# Fitting a helical minibinder to an aromatic patch

A phenylalanine on a loop, near a tryptophan and a tyrosine on a strand, marks this site on a peptidase inhibitor family I36 protein from an unclassified Sphaerisporangium. Every structure and binding effect here is predicted by computer, and none is measured.

Target sequence: MHRLGSKLGTMAVAATLISGALLTGATASQADALGCNGNVCMYLSTPQNGTVYVQAYPQSGSFYGNFDLTGPNGLYRHGPTQWWYNGAFQPKQQWTAIPAVVGKYCVSGWDNGKRIGLPCESIK

Starting binder, 85 residues: QQQQQELLTQEQFERLRQQLEELFEEAAEAPLEELMELIEQIAAKLRQIVQRAASEEMMMVGEQLAERYMETMNQYLDMEYERRQ

Computed backbone of the complex, before any changes:
């Protein structure tokens, strides 16, 4: 696994723009996944060392709100309320060190209490 | 990424930095109708710094400018949201 700039953390910086690159080193049939539902896009990395990371961003335009992550074994992560937008230097929600457990991971996007999308991706 | 781009010289970097400062100053005073075009111009020049940084210092300045860009974008989005109310 290559983290570009080992000191670049979970900040939403332009240097972490995902250009569709696949993380290598996954075993068997588990590849990373990217999918969108409504105006929410979700990226689920390949498992490495028992963990994955998850990213979320709007498919287009902008909204003021947050993303929530759900997953197996009661996994839940709440993201910050802020402007999220698609663009040249867009912020992306990222959660790292997420346990890689067989099951379904979903991200919901929330705009003023209204759900604007709910993509899901699975680890088999 | 297979795209090779020449790294910035110090002179090119300082010129981009000065141009960005002028754009940020103009954006701070701009009416809503002009602000998005200024933001697009800021993004184009900032992309040059981020993609062509030749040193750790240039990368750090690029990150600082990216934070200013995001603040400016948030300001635009707040103003546009309030206009739609």
């Amino acid at each position: 696994m290559h983290r570009l700039g080992s000191k670049l953390g979970t900040m939403a910086v332009a240097a972490t723009l995902i250009s569709g690159a696949l993380l290598t080193g996954a075993t068997a049939s588990q590849a990373d996944a990217l999918g969108c539902n409504g105006n929410v896009c979700m990226y689920l990395s390949t498992p490495q060392n028992g963990t994955v990371y998850v990213q979320a961003y709007p498919q287009s335009g902008s909204f003021y709100g947050n993303f929530d992550l759900t997953g197996p074994n009661g996994l839940y992560r709440h993201g910050p309320t802020q402007w999220w937008y698609n663009g040249a230097f867009q912020p992306k929600q990222q959660w790292t060190a997420i346990p890689a457990v067989v099951g379904k991971y979903c991200v919901s996007g929330w705009d003023n209490g209204k759900r604007i999308g709910l993509p899901c991706e699975s680890i088999k | 990424q297979q795209q090779q781009q020449e790294l910035l010289t110090q002179e090119q970097f300082e010129r981009l930095r000065q141009q960005l400062e002028e754009l940020f100053e103009e954006a701070a005073e701009a009416p809503l109708e002009e602000l998005m075009e200024l933001i697009e111009q800021i993004a184009a020049k900032l992309r040059q710094i981020v993609q062509r940084a030749a040193s750790e210092e240039m990368m750090m300045v690029g990150e600082q400018l990216a934070e200013r860009y995001m603040e400016t974008m948030n300001q635009y989005l707040d103003m546009e949201y309030e206009r739609r109310q």

The target's site comprises S62, W83 and Y85 in strands and A88, F89, Q90 and P91 in loops. The binder faces it with helix 2 (positions 43, 46 and 47) and helix 3 (positions 60 to 82). Mutations are always in the binder, and each mutant is made from, and compared with, the best design so far.

## Mutant 1

Q: Binder N74 rests against target W83, while E82 makes no lasting contact. With N74S+E82R, is predicted binding tightened or loosened?

A: Greatly tightened, by the look of it, and both mutations are kept. S74 still meets W83, R82 stays clear, and the binder resettles, bringing its M70 against target P91. The smaller serine may permit a closer fit, but neither mutation is tested alone.

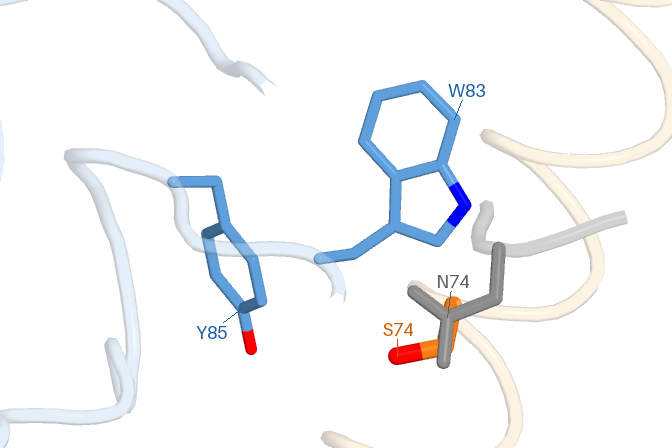
N74S beside target W83 and Y85, with the old side chain gray, the new one orange and target residues blue. Dashes in these pictures mark polar contacts in a single prediction; only those that persist from model to model count as bonds in the text.

## Mutant 2

Q: Binder A66 grazes target F89, and L77 lies against target S62, W83 and Y85. Does predicted binding rise after A66L+L77F?

A: No, it falls sharply. L66 reaches F89, F77 retains the leucine's partners, and binder Y69 hydrogen-bonds to the backbone of target A88. However, S74 leaves W83, perhaps because the added bulk props the helix away.

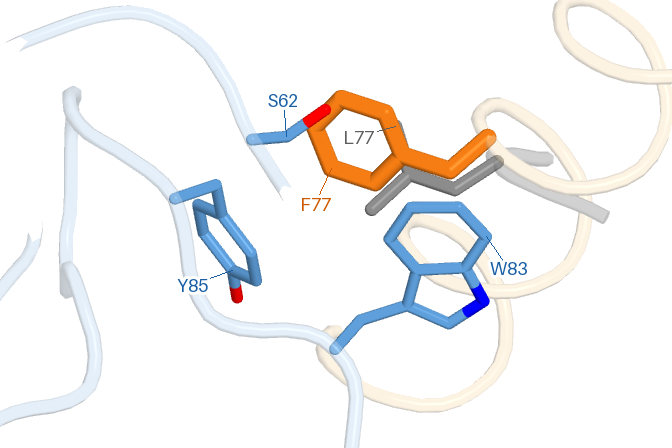
L77F with target S62, W83 and Y85.

## Mutant 3

Q: Binder M73 leans on target Y85, while D78 touches and hydrogen-bonds to target W83. Is M73L+D78K expected to make a better binder?

A: No, a much worse one, with no reliable placement on the target. Lysine cannot accept a hydrogen bond from the tryptophan's ring NH, and leucine has less reach than methionine. Either could matter.

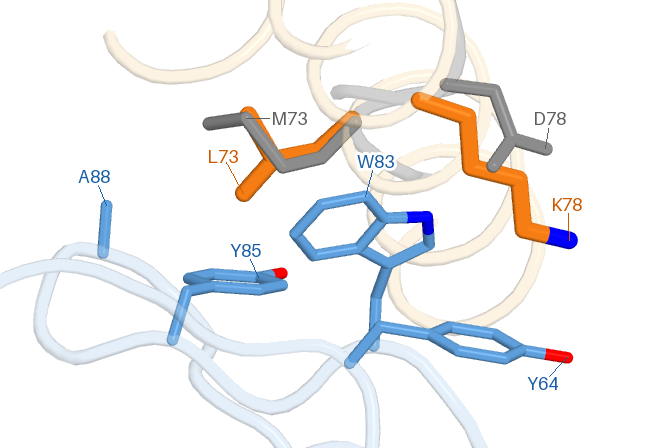
M73L+D78K laid onto the earlier pose, near target W83 and Y85.

## Mutant 4

Q: Binder L46 sits against target F89, and E67 has no regular partner on the target. How does L46E+E67Q alter predicted recognition?

A: Recognition worsens greatly. E46 still meets F89 and Q67 stays free, but the binder moves, bringing Y69 against target Y85. Placing a charge against a nonpolar ring is the likely cost.

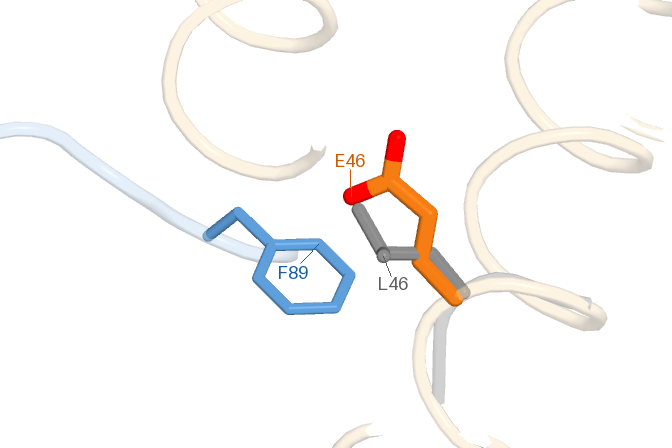
L46E beside target F89, with the old binder laid onto the new pose.

## Mutant 5

Q: Binder L46 and Y69 both contact target F89, and Y69 also touches target A88. Does L46F+Y69L compromise predicted recognition?

A: Yes, severely, and no dependable complex emerges. Adding a ring on one helix while removing one from the other may spoil the hollow that receives F89.

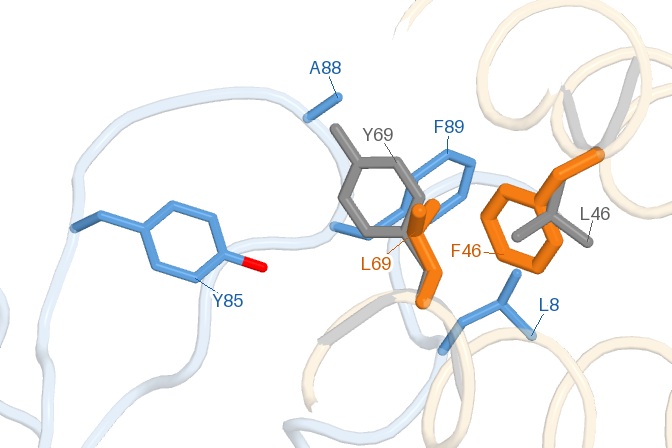
L46F+Y69L laid onto the earlier pose, near target Y85, A88 and F89.

## Mutant 6

Q: Binder M60 makes no consistent target contact, and A66 only brushes target F89. Does M60L+A66M make the modelled association less stable?

A: Yes, it becomes less stable. L60 stays free and M66 reaches F89, but S74 loses target W83, as it did with A66L+L77F. A gain at the loop may come at the strand's expense.

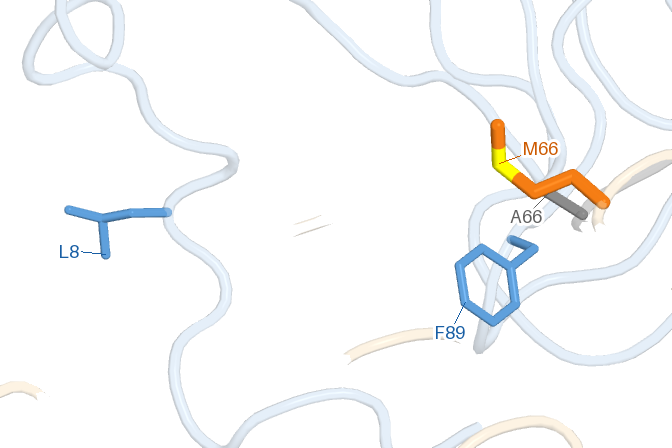
A66M with target L8 and F89.

## Mutant 7

Q: Again binder A66 skims target F89, while D78 touches and hydrogen-bonds to target W83. With A66I+D78E, is predicted binding tightened or loosened?

A: Tightened, it appears, and both mutations carry forward. I66 nestles against F89, while E78 keeps the hydrogen bond, though not the close packing. Unlike the mutants with leucine or methionine at 66, this one holds S74 on W83. Isoleucine's compact shape or glutamate's longer reach could be responsible.

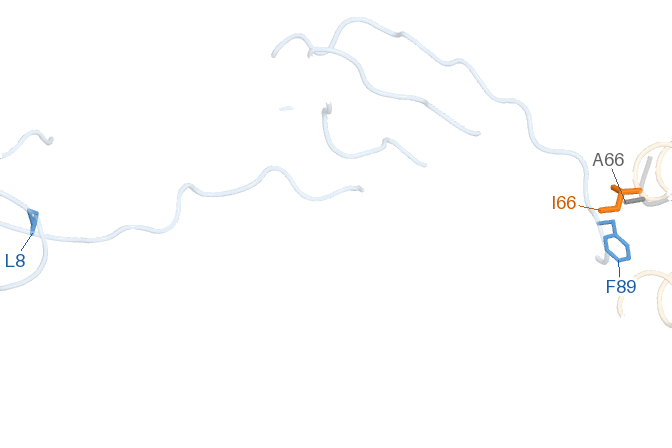
A66I with target L8 and F89.

## Mutant 8

Q: Binder Y69 now spans target Y85, A88 and F89, and S74 adjoins target W83. Does predicted binding rise after Y69T+S74V?

A: No, it drops steeply, and the binder's position becomes uncertain. Threonine probably cannot cover what the tyrosine did. Both new residues also branch close to the backbone, which helices tend to disfavor.

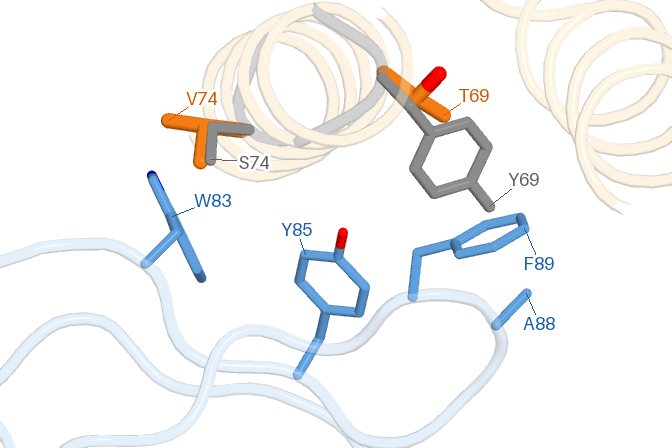
Y69T+S74V laid onto the earlier pose, near target W83, Y85, A88 and F89.

## Mutant 9

Q: Binder L77 fits against target S62, W83 and Y85. Is L77Y expected to make a better binder?

A: No, a worse one. Y77 touches the same residues, but the binder is displaced. This lone mutation suggests that the spot suits leucine's shape better than a broad, flat ring.

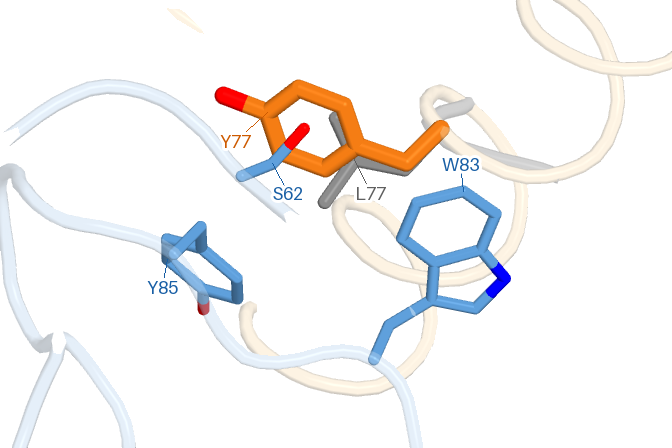
L77Y with target S62, W83 and Y85, with the old binder laid onto the new pose.

## Mutant 10

Q: Binder M70 rests on target P91. How does M70Q alter predicted recognition?

A: Recognition improves, and this mutant becomes the best design so far. Q70 keeps the P91 contact and adds a hydrogen bond to the backbone of target F89. Glutamine has roughly methionine's length, and its amide tip likely earns the gain by pairing with the loop.

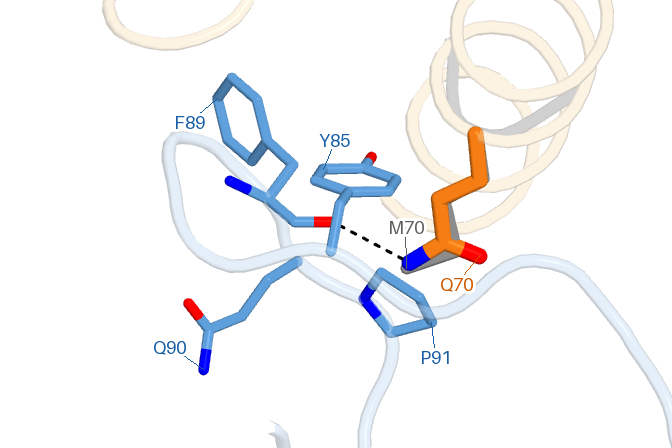
M70Q with target Y85, F89, Q90 and P91.

## Mutant 11

Q: Binder L46 and Y69 flank target F89, with Y69 also on target A88. Does L46E+Y69A compromise predicted recognition?

A: Yes, badly. Both new residues touch F89, but position 69 loses A88. As the binder repositions, its I42 and Q70 meet F89 and I66 lets go. These substitute contacts apparently cannot offset a charge and a missing ring.

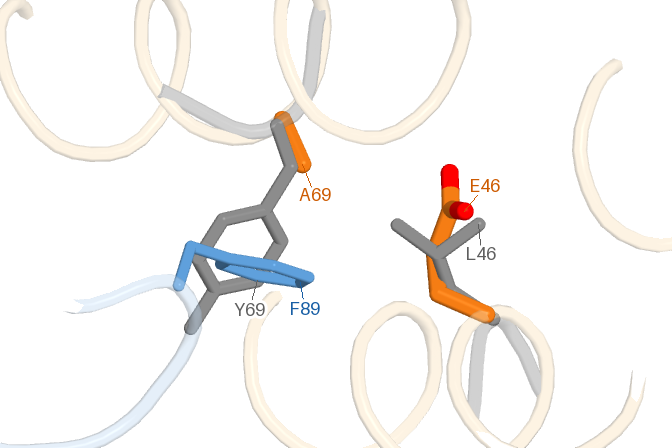
L46E+Y69A beside target F89, with the old binder laid onto the new pose.

## Mutant 12

Q: Binder Y69 covers target A88 and F89, and S74 touches target W83. Does Y69L+S74I make the modelled association less stable?

A: Yes, stability declines. L69 keeps F89 but loses A88, and I74 stays on W83. The binder slides, bringing its V50 to F89 and breaking E78's hydrogen bond to W83. The smaller residue at 69 and larger one at 74 may together tilt the helix.

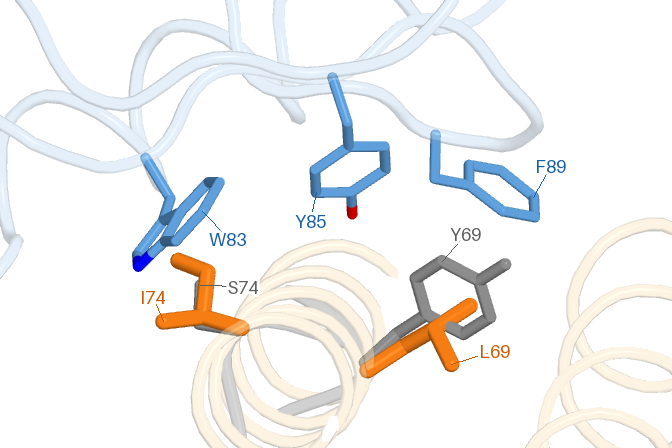
Y69L+S74I with target W83, Y85 and F89, with the old binder laid onto the new pose.

## Mutant 13

Q: Binder A43 is only just in touch with target A88 and F89. With A43M, is predicted binding tightened or loosened?

A: Seemingly neither, so the mutation is not kept. M43 settles on A88 and the binder adjusts, its V50 gaining F89 while Y69 gives up A88. The gains and losses may simply cancel.

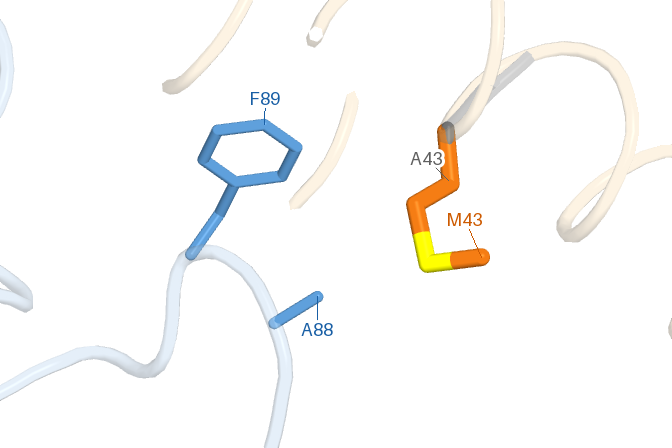
A43M with target A88 and F89, with the old binder laid onto the new pose.

## Mutant 14

Q: Binder L77 bridges target S62, W83 and Y85, and Y81 lies against W83. Does predicted binding rise after L77V+Y81A?

A: No, it falls a long way. V77 no longer reaches Y85, and although A81 still touches W83, E78 loses its hydrogen bond there. Shrinking both side chains probably leaves the strand poorly covered.

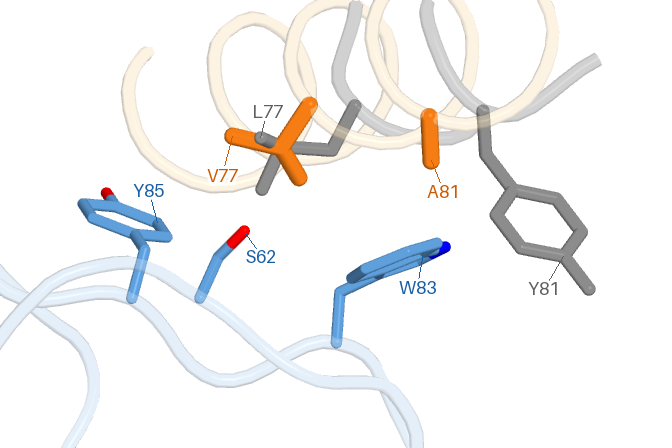
L77V+Y81A with target S62, W83 and Y85.

## Mutant 15

Q: Binder Q70 bonds to the backbone of target F89 and touches P91, while L77 meets target S62, W83 and Y85. Is Q70H+L77Y expected to make a better binder?

A: No, a poorer one. H70 contacts F89 and P91 but hydrogen-bonds to Y85 instead. Y77 keeps the leucine's partners, and the binder shifts its V50 onto F89. L77Y was already unfavorable alone, so histidine's share is unclear.

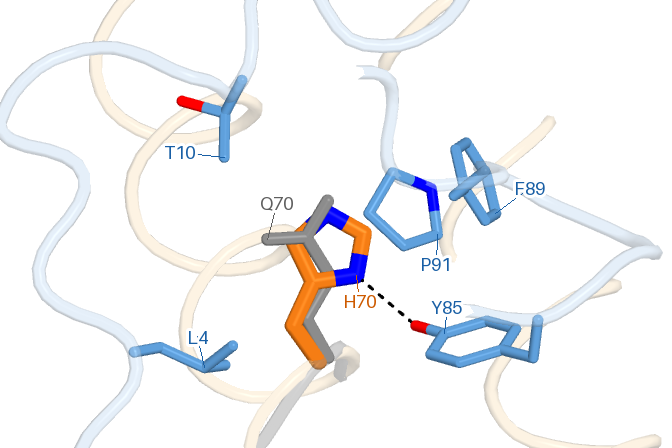
Q70H with target Y85, F89 and P91, with the old binder laid onto the new pose.

## Mutant 16

Q: Binder R47 lies along target F89, and M73 against target Y85. How does R47W+M73F alter predicted recognition?

A: Recognition worsens drastically, leaving no trustworthy docked arrangement. Two flexible chains have become rigid rings, and either may be unable to mold itself around the target's aromatics.

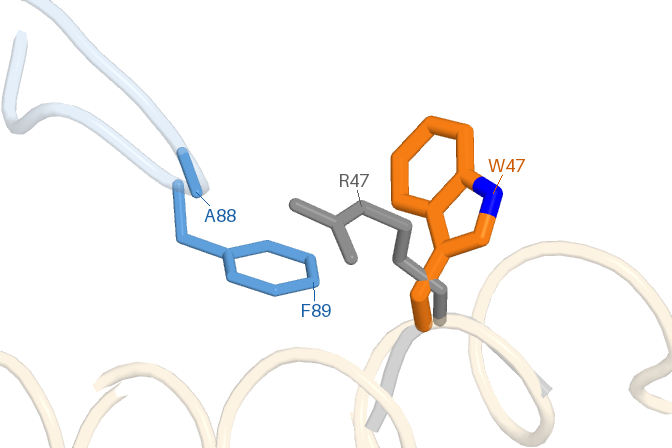
R47W laid onto the earlier pose, near target A88 and F89.

## Mutant 17

Q: Binder A43 lightly brushes target A88 and F89, and Y81 contacts target W83. Does A43P+Y81F compromise predicted recognition?

A: No, recognition is about the same, and neither mutation is kept. P43 presses against A88 and F89, while binder Y69 loses A88. F81 still meets W83, suggesting that the tyrosine's hydroxyl is dispensable.

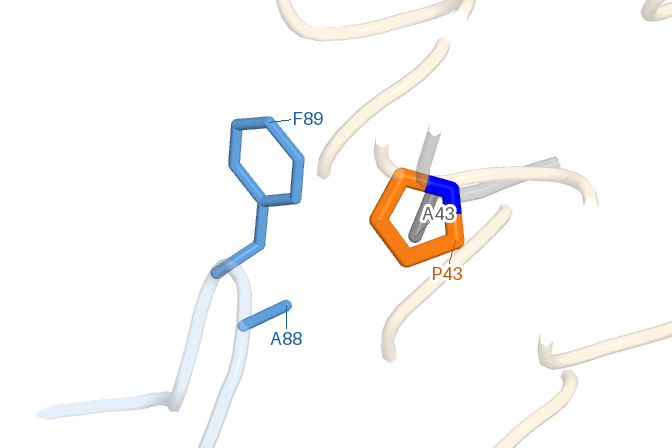
A43P with target A88 and F89.

## What this target favors

The best design overall is mutant 10, carrying A66I+M70Q+N74S+D78E+E82R. It is predicted to bind far better than the start, with a confidently modelled interface.

Final binder: QQQQQELLTQEQFERLRQQLEELFEEAAEAPLEELMELIEQIAAKLRQIVQRAASEEMMMVGEQLIERYQETMSQYLEMEYRRRQ

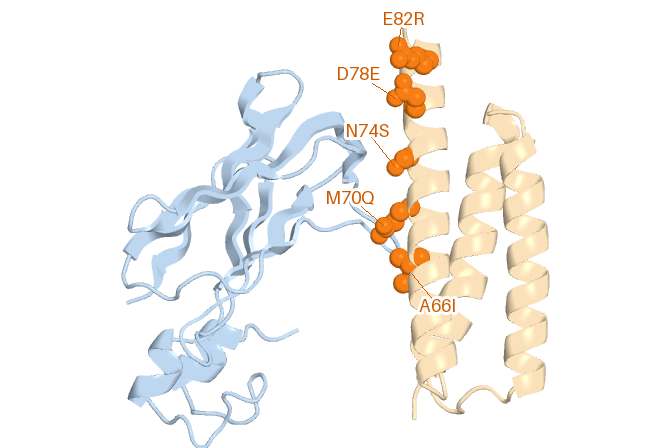
The final complex, with the target pale blue, the binder pale orange and side chains that differ from the start as orange spheres.

At the loop, the predictions favor surrounding target F89 with binder L46, R47, I66 and Y69, giving it nonpolar surface and a neighboring ring. They also favor glutamine at 70, which bonds to the loop's backbone while touching target P91.

Along the strands, they favor flexible methionine at 73 against target Y85 and leucine at 77 against target S62, W83 and Y85. Around W83, the preferred binder residues are a small serine at 74, an acidic hydrogen-bond acceptor at 78 and a ring at 81.

The clearest thing to avoid is tyrosine at 77. Since the other losses come from paired mutations, the predictions warn more tentatively against a charge at 46, losing the ring at 69, lysine at 78, new rings at 46, 47 or 73, and shrinking 77 and 81 together. Position 43 tolerates change without evident gain, so an extra contact there does not by itself improve predicted binding.